Interviewer: The target is a bacterial DUF4258 domain-containing protein: MINKYRQHAIKRMFERGITEFDIDLALSNGRVIEDYPNDYPLPSCLWLGYIGSRPIHIVFSDNHSFGERIIITVYEPNPTQWSEGFTTRVTS

The starting binder is an antibody Fv: VH: QVQLQESGPGLVKPSETLSLTCSISGVPISSHFWSWIRQSPGKGLEWIGYILSDGYTDYNPSLKSRLTISVDTSKNQFSLKITSVTAADTAVYYCASGGVLLGGALLYWGQGTPVTVSS VL: EIVLTQSPATLSVSPGGRASLSCRASQSIDSDLSWYQQKPGQAPRLVIYGASNRATDISPRFSGSRSGTDFNLTISRMQSGDFAVYFCQQDYDVPFTFGQGTKLEIK

Folding the sequences together gives this model.
């Protein structure tokens, strides 16, 4: 599986000093927290992972036909929008 | 089924603020780039900007100084404000989005709402 | 910013015929180009994304192609529902931009 980065993801990584190595690390130590099985053209998900103690959210889609993981966006979750260790959306 | 619906005033006075809301159903708000597009006879289709569910925005530089796009994830809505409007802001306004692999390509569109800037 | 130039401005095609629409980018945009169909009074409808991928529910009569910075939309066996205005759009870099449109009309 080879990571492919959408230009938006690269821009956000640059703004936050996140490298491709950091993404590989975060993908190695986290889990899917939301699934989007009906996304078009391929299913996608929201992943919670860590760069050291920094939580990051990664939205990606796996294209198994090509052995590719498409990294769509990356961000540090805001505790005003996320609770329970950044796994659950804050409602109302 | 994904549905997007624009709402807001169709008439805005010059120098005032244009304000629109897009209601989203049938798709999680975090999986898409939520975009505003406008269309006028003089300028054709113009990308205004987008917002992600975490509040990250990217704006057309031509509008950036007057433009605010916001998201309310608890209501599955995102909004558009353009301050200090002139006749040049008269257009049909669309909210639109695409799935995560589509990037800036826009699969889902609202029906469009005409906004006229006039005294 | 990236300029997309569509040609021709208007294209007349008989029903059952074949249309070929052109969009040229002012710089390399990889395959980050989409095509939209718009009928009067309606929102644009995505037809092609990523230069050559058909969107959901789009007839295989529609095909997209790329040669360098030149992109084409081809519609075979034209039906009455295909006569519309077509726009190209790039999502390679912000601001995302649209072409000025090609009106495809019945000959």
């Amino acid at each position: 599986m080879i990571n492919k980065y959408r230009q938006h993801a690269i821009k956000r990584m640059f703004e936050r000093g996140i490298t491709e190595f950091d993404i590989d690390l975060a993908l190695s130590n986290g889990r899917v927290i939301e699934d989007y099985p009906n996304d078009y053209p391929l299913p996608s998900c929201l992943w919670l992972g860590y760069i050291g103690s920094r939580p990051i959210h990664i939205v990606f889609s796996d294209n198994h036909s090509f052995g590719e993981r498409i990294i769509i966006t990356v961000y540090e979750p805001n505790p005003t929008q996320w609770s329970e260790g950044f796994t659950t959306r804050v409602t109302s | 089924q994904v549905q997007l619906q624009e709402s807001g005033p169709g008439l805005v006075k010059p120098s005032e603020t244009l304000s629109l809301t897009c209601s989203i159903s049938g798709v999680p708000i975090s999986s898409h780039f939520w975009s505003w597009i406008r269309q006028s006879p003089g300028k054709g289709l113009e990308w205004i900007g987008y917002i992600l569910s975490d509040g990250y925005t990217d704006y057309n530089p031509s509008l950036k100084s007057r433009l605010t796009i916001s998201v309310d994830t608890s209501k599955n809505q995102f909004s558009l404000k353009i301050t200090s409007v002139t006749a040049a802001d008269t257009a049909v306004y669309y909210c639109a989005s695409g799935g995560v692999l589509l990037g800036g390509a826009l699969l889902y569109w609202g029906q469009g709402t005409p906004v006229t800037v006039s005294s | 910013e990236i300029v997309l130039t569509q040609s021709p401005a208007t294209l007349s095609v008989s029903p059952g015929g074949r249309a070929s629409l052109s969009c040229r980018a002012s710089q390399s945009i990889d395959s980050d180009l989409s095509w939209y169909q718009q009928k009067p009074g309606q929102a644009p409808r995505l037809v092609i994304y990523g230069a050559s991928n058909r969107a959901t529910d789009i007839s295989p009569r529609f095909s997209g192609s790329r040669s360098g910075t030149d992109f084409n939309l081809t519609i075979s066996r034209m039906q009455s529902g295909d006569f519309a205005v077509y726009f190209c759009q790039q999502d390679y870099d912000v601001p995302f931009t649209f072409g000025q449109g090609t009106k495809l009309e019945i000959k």

Where do they meet?

Designer: The heavy chain's first two CDRs face a target helix bearing His8, Lys11 and Arg12. CDR-H3 lies against the Asp39 to Leu42 loop and nearby strands, while the light chain covers Tyr40 and Pro41. H: and L: mark the antibody's heavy and light chains, each numbered sequentially; unprefixed residues are the target's. All structures and binding effects here are computed, not measured in a laboratory.

Interviewer: In the first trial, is complex formation favoured or disfavoured by L:T56E/L:D91S?

Designer: Disfavoured, the model predicts, with no reliable pose. L:Thr56 in CDR-L2 packs against Tyr40 and makes a backbone hydrogen bond to it, while L:Asp91 has no steady contact. Glutamate may sit poorly near the acidic Asp39, but either change could be responsible.

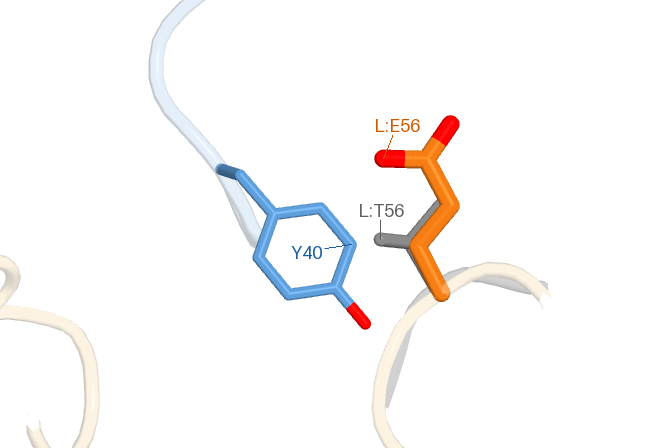
L:T56E beside Tyr40, with the old side chain gray, the new one orange and target residues blue. Here and below, any dashes link polar atoms that lie close in one sampled model; the text goes by what most predictions agree on, which may be fewer bonds.

Interviewer: What does L:Y49K do to affinity?

Designer: It reduces predicted affinity, and the pose becomes uncertain. The framework residue L:Tyr49 rests against Tyr40 and Pro41. Lysine probably cannot replace that broad ring surface.

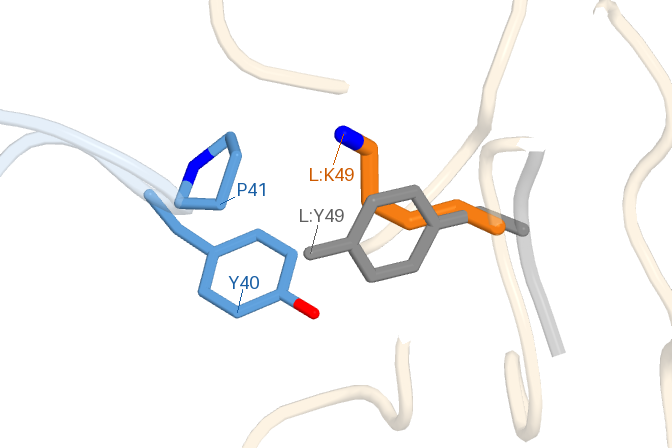
L:Y49K with Tyr40 and Pro41.

Interviewer: Would H:I29E/H:G55K/L:Y92D/L:V94Q count as affinity maturation?

Designer: No, predicted affinity stays about flat, so the starting design stands. H:Glu29 gains packing against Tyr36 as H:Ser31 loses it. The other three positions only graze the target before and after, which may explain their tolerance.

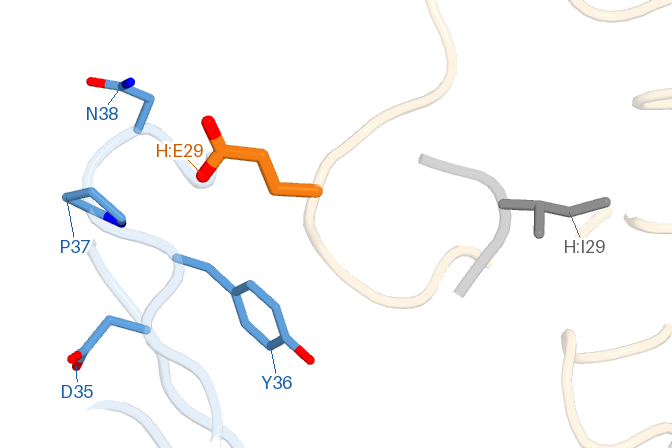
H:I29E near Asp35, Tyr36, Pro37 and Asn38, with the old binder laid onto the new pose.

Interviewer: Should I order H:F33Y/H:D58Q? Does it bind better or worse?

Designer: Worse, by prediction, and no dependable pose emerges. H:Phe33 packs against His8, and H:Asp58 forms a salt bridge with Lys11. The added hydroxyl, the lost charge or both could be at fault.

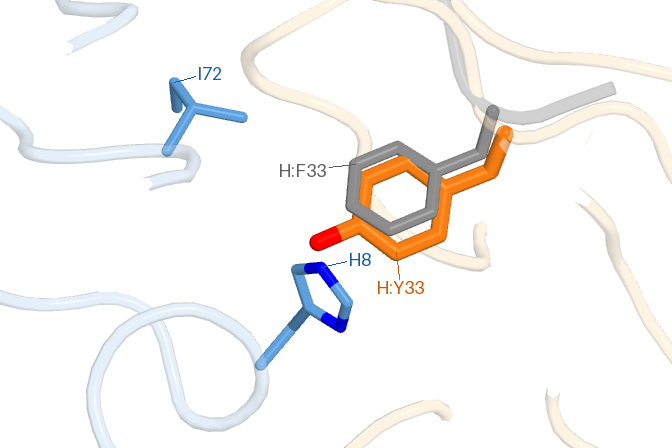
H:F33Y with His8 and Ile72.

Interviewer: Characterise the effect of H:L101V/L:Y92F.

Designer: Favourable: predicted binding improves, making this the best design so far. In CDR-H3, the shorter H:Val101 gives up Leu42, Ser61 and Ile70 but keeps Pro41 and the backbone hydrogen bond to Arg6. Both it and H:Val100 gain backbone bonds to Asp39, while L:Phe92, like the tyrosine, merely brushes Gln7. The new bonds may outweigh the lost packing, though neither change is isolated.

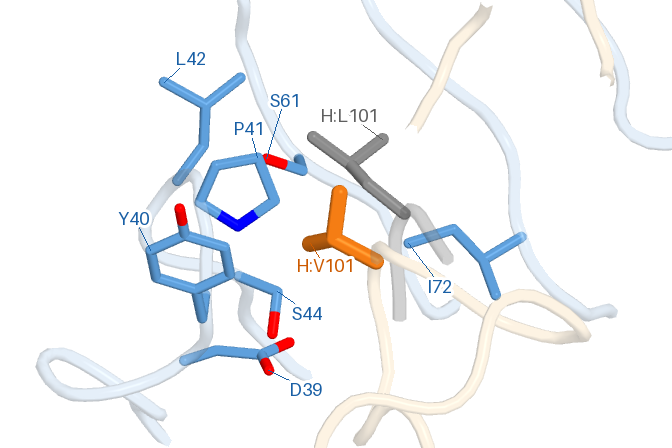
H:L101V among Asp39, Tyr40, Pro41, Leu42, Ser61 and Ile72.

Interviewer: Is the complex favoured by H:G98K/H:V101I?

Designer: It is strongly disfavoured in the model. H:Ile101 reaches Ser61, Ile70 and Ile72 but loses the backbone bonds to Arg6 and Asp39. H:Lys98 makes no steady contact, where glycine skimmed Tyr40. Either change might shift the loop off its anchors.

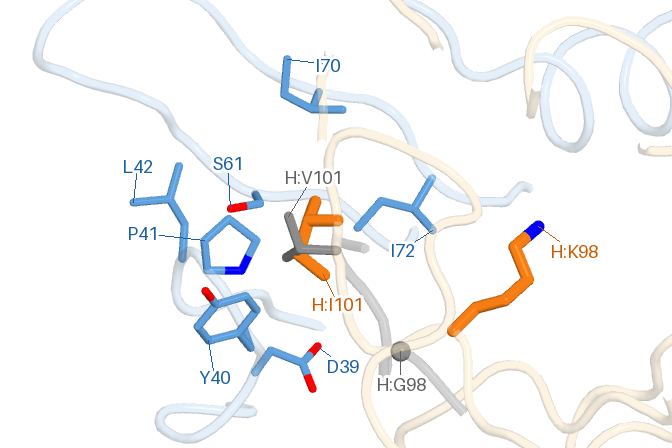
H:V101I and H:G98K with the Asp39 to Leu42 loop, Ser61, Ile70 and Ile72.

Interviewer: What happens to affinity with H:G99Y/L:Y49F?

Designer: Predicted affinity falls sharply, with no trustworthy pose. H:Gly99 lies close to Asp39, where a large ring may not fit. L:Phe49 retains the ring that met Tyr40 and Pro41 but lacks the hydroxyl. Their effects cannot be separated.

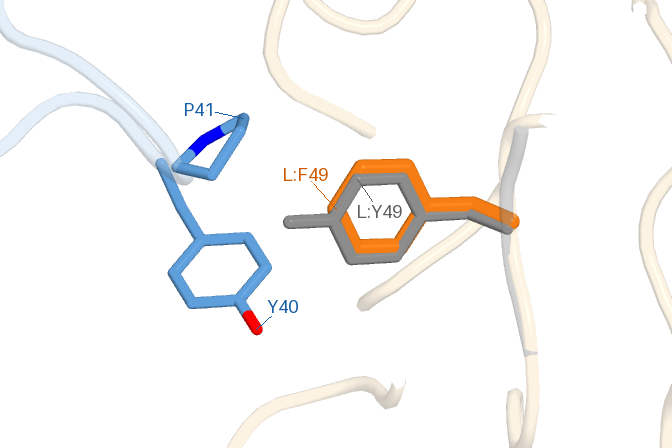
L:Y49F with Tyr40 and Pro41, the variant laid onto the earlier design's pose.

Interviewer: Is H:V101G an affinity-maturing change?

Designer: No, it badly erodes predicted affinity. Valine's packing on Pro41 and backbone bonds to Arg6 and Asp39 dwindle to glancing contacts. The side chain probably helps hold the backbone in place, whereas glycine leaves it flexible.

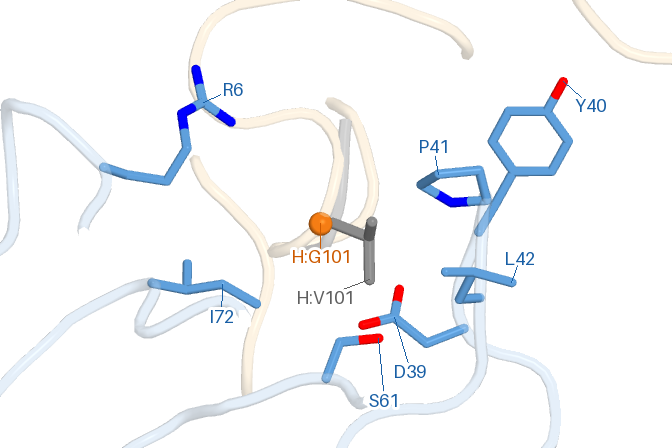
H:V101G among Arg6, the Asp39 to Leu42 loop, Ser61 and Ile72.

Interviewer: Does H:D58N/H:G98S/H:L107Y/H:Y108P bind better or worse than the best design so far?

Designer: Binding is expected to drop. Neutral H:Asn58 loses the Lys11 salt bridge. H:Tyr107 still packs against Tyr40, but positions H:98 and H:108 lose their light touch on it. H:Val101 also loses its Asp39 bond, and new contacts elsewhere apparently do not compensate. No single change can be blamed.

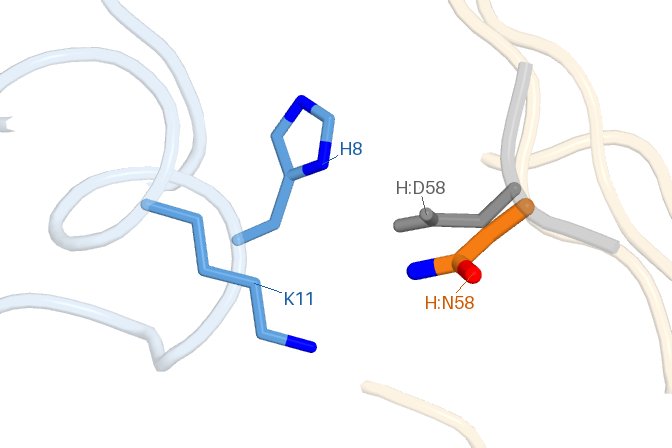
H:D58N with His8 and Lys11.

Interviewer: How would you describe the effect of L:T56R?

Designer: Neutral: predicted binding is about the same, and threonine stays. Arginine preserves both the packing and the backbone bond with Tyr40, so this contact does not seem to require threonine.

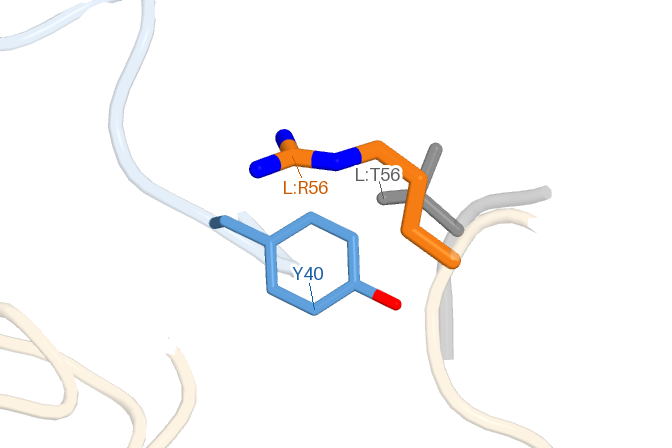
L:T56R beside Tyr40.

Interviewer: Does H:L107K favour or disfavour the complex?

Designer: The prediction is that it disfavours it. Lysine packs against Tyr40 as leucine does, but H:Val101 loses its backbone bond to Asp39. That bond also disappears in the variant carrying H:Tyr107, hinting that leucine helps position CDR-H3.

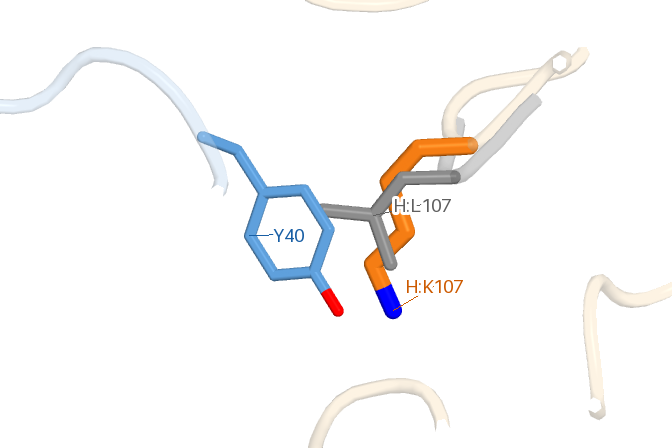
H:L107K beside Tyr40.

Interviewer: What does H:F33I do to affinity?

Designer: It greatly reduces modelled affinity, leaving no convincing pose. In the best design so far, H:Phe33 in CDR-H1 contacts both His8 and Ile72. Isoleucine is hydrophobic too, so the ring's flat shape and reach probably matter.

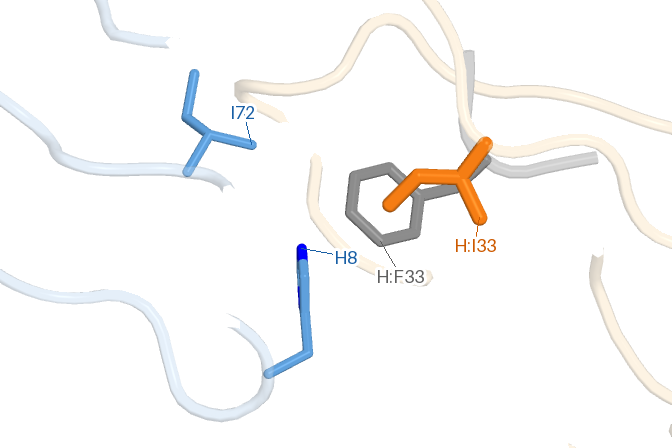
H:F33I with His8 and Ile72.

Interviewer: Would H:V100L mature affinity?

Designer: Yes, predicted affinity rises greatly, and this becomes the best design so far. Leucine keeps the Asp39 backbone bond and Ile72 contact, trading packing on Asp39 and Ser44 for Tyr36. Its neighbour H:Val101 gains Tyr40 and Leu42. The extra reach seems to seat the loop more snugly.

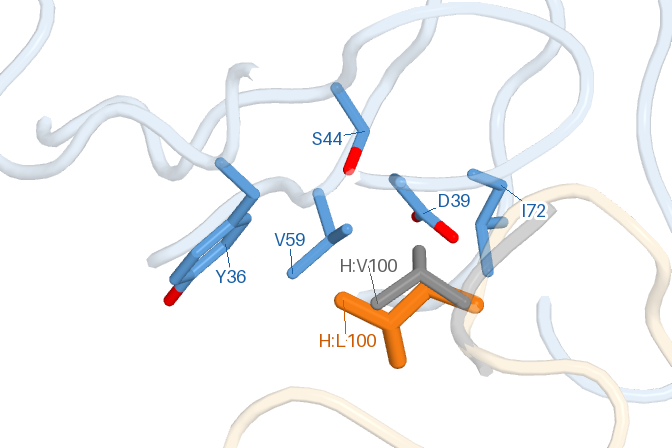
H:V100L among Tyr36, Asp39, Ser44, Val59 and Ile72.

Interviewer: Is H:H32R worth ordering, as far as binding goes?

Designer: It is predicted to bind worse. H:His32 has no steady contact, while arginine forms a salt bridge with Asp39. Hydrogen bonds appear elsewhere too, and H:Tyr56 loses packing on Glu15. These contacts do not readily explain the decline.

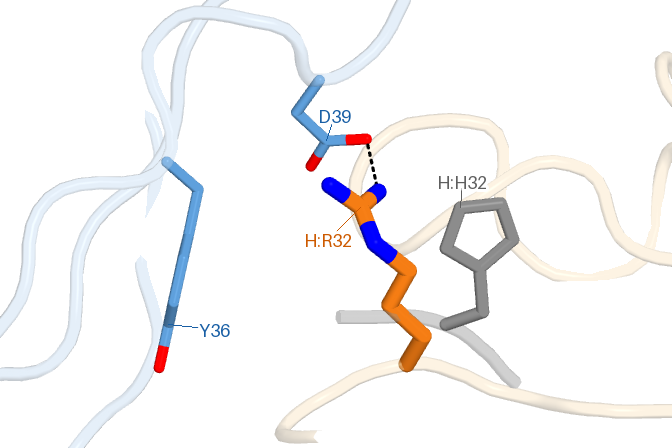
H:H32R with Tyr36 and Asp39.

Interviewer: Characterise the effect of H:S53P/H:V101L/L:A55V/L:F92Y.

Designer: Favourable in the model, so all four changes carry forward. The restored H:Leu101 keeps both backbone bonds and adds Ser61, Ile70 and Ile72, although H:Leu100 loses Ile72. The restored L:Tyr92 packs against Gln7 and hydrogen-bonds to it. H:Pro53 has no steady contact, and L:Val55 only brushes Tyr40. Leucine now combines broad packing with the Asp39 bond it originally lacked, a plausible contribution that this trial cannot isolate.

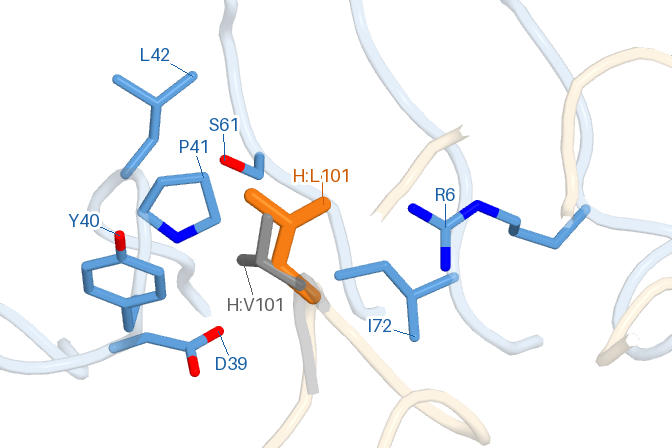
H:V101L among Arg6, the Asp39 to Leu42 loop, Ser61 and Ile72.

Interviewer: Is complex formation favoured or disfavoured by H:L52Y?

Designer: Neither; the prediction is about the same, and leucine stays. Tyrosine keeps this CDR-H2 position's packing against His8 and adds a hydrogen bond. That bond may only repay the cost of taking the polar groups out of water.

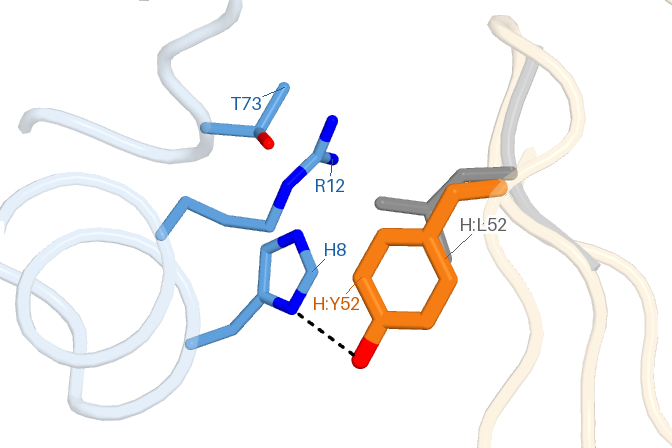
H:L52Y with His8, Arg12 and Thr73.

Interviewer: Which design comes out best overall?

Designer: The one carrying H:S53P/H:V100L/L:A55V relative to the start. It has a confidently modelled interface and is predicted to bind far better than the starting design. Its sequence is: VH: QVQLQESGPGLVKPSETLSLTCSISGVPISSHFWSWIRQSPGKGLEWIGYILPDGYTDYNPSLKSRLTISVDTSKNQFSLKITSVTAADTAVYYCASGGLLLGGALLYWGQGTPVTVSS VL: EIVLTQSPATLSVSPGGRASLSCRASQSIDSDLSWYQQKPGQAPRLVIYGASNRVTDISPRFSGSRSGTDFNLTISRMQSGDFAVYFCQQDYDVPFTFGQGTKLEIK

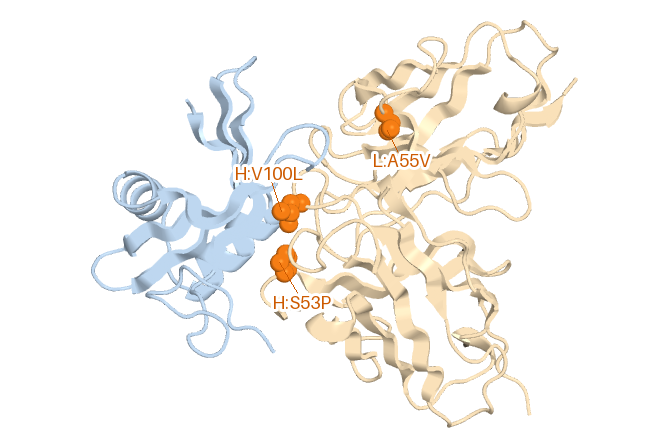
The final complex, with the target pale blue, the binder pale orange and side chains differing from the start as orange spheres.

Interviewer: What does this target want from a binder?

Designer: The predictions favour a hydrophobic CDR-H3 with its backbone bonded to Arg6 and Asp39. Leucine at H:100, against Tyr36 and Val59, is the clearest gain. H:101 needs an aliphatic side chain that preserves those bonds, as leucine or valine can. Tyr40 and Pro41 suit the cover provided by H:Leu102, H:Leu107 and L:Tyr49. On the helix, the best design sets the H:Phe33 ring against His8, with H:Asp54 and H:Asp58 opposite Arg12 and Lys11.

The predictions argue against glycine at H:101, isoleucine at H:33, lysine at L:49 or H:107, and arginine at H:32. Enlarging H:Gly98 or H:Gly99 and neutralising H:Asp58 also look risky, though those appear only in combinations. Overall, well-fitted packing that preserves the backbone bonds fares better than simply adding a salt bridge or hydrogen bond.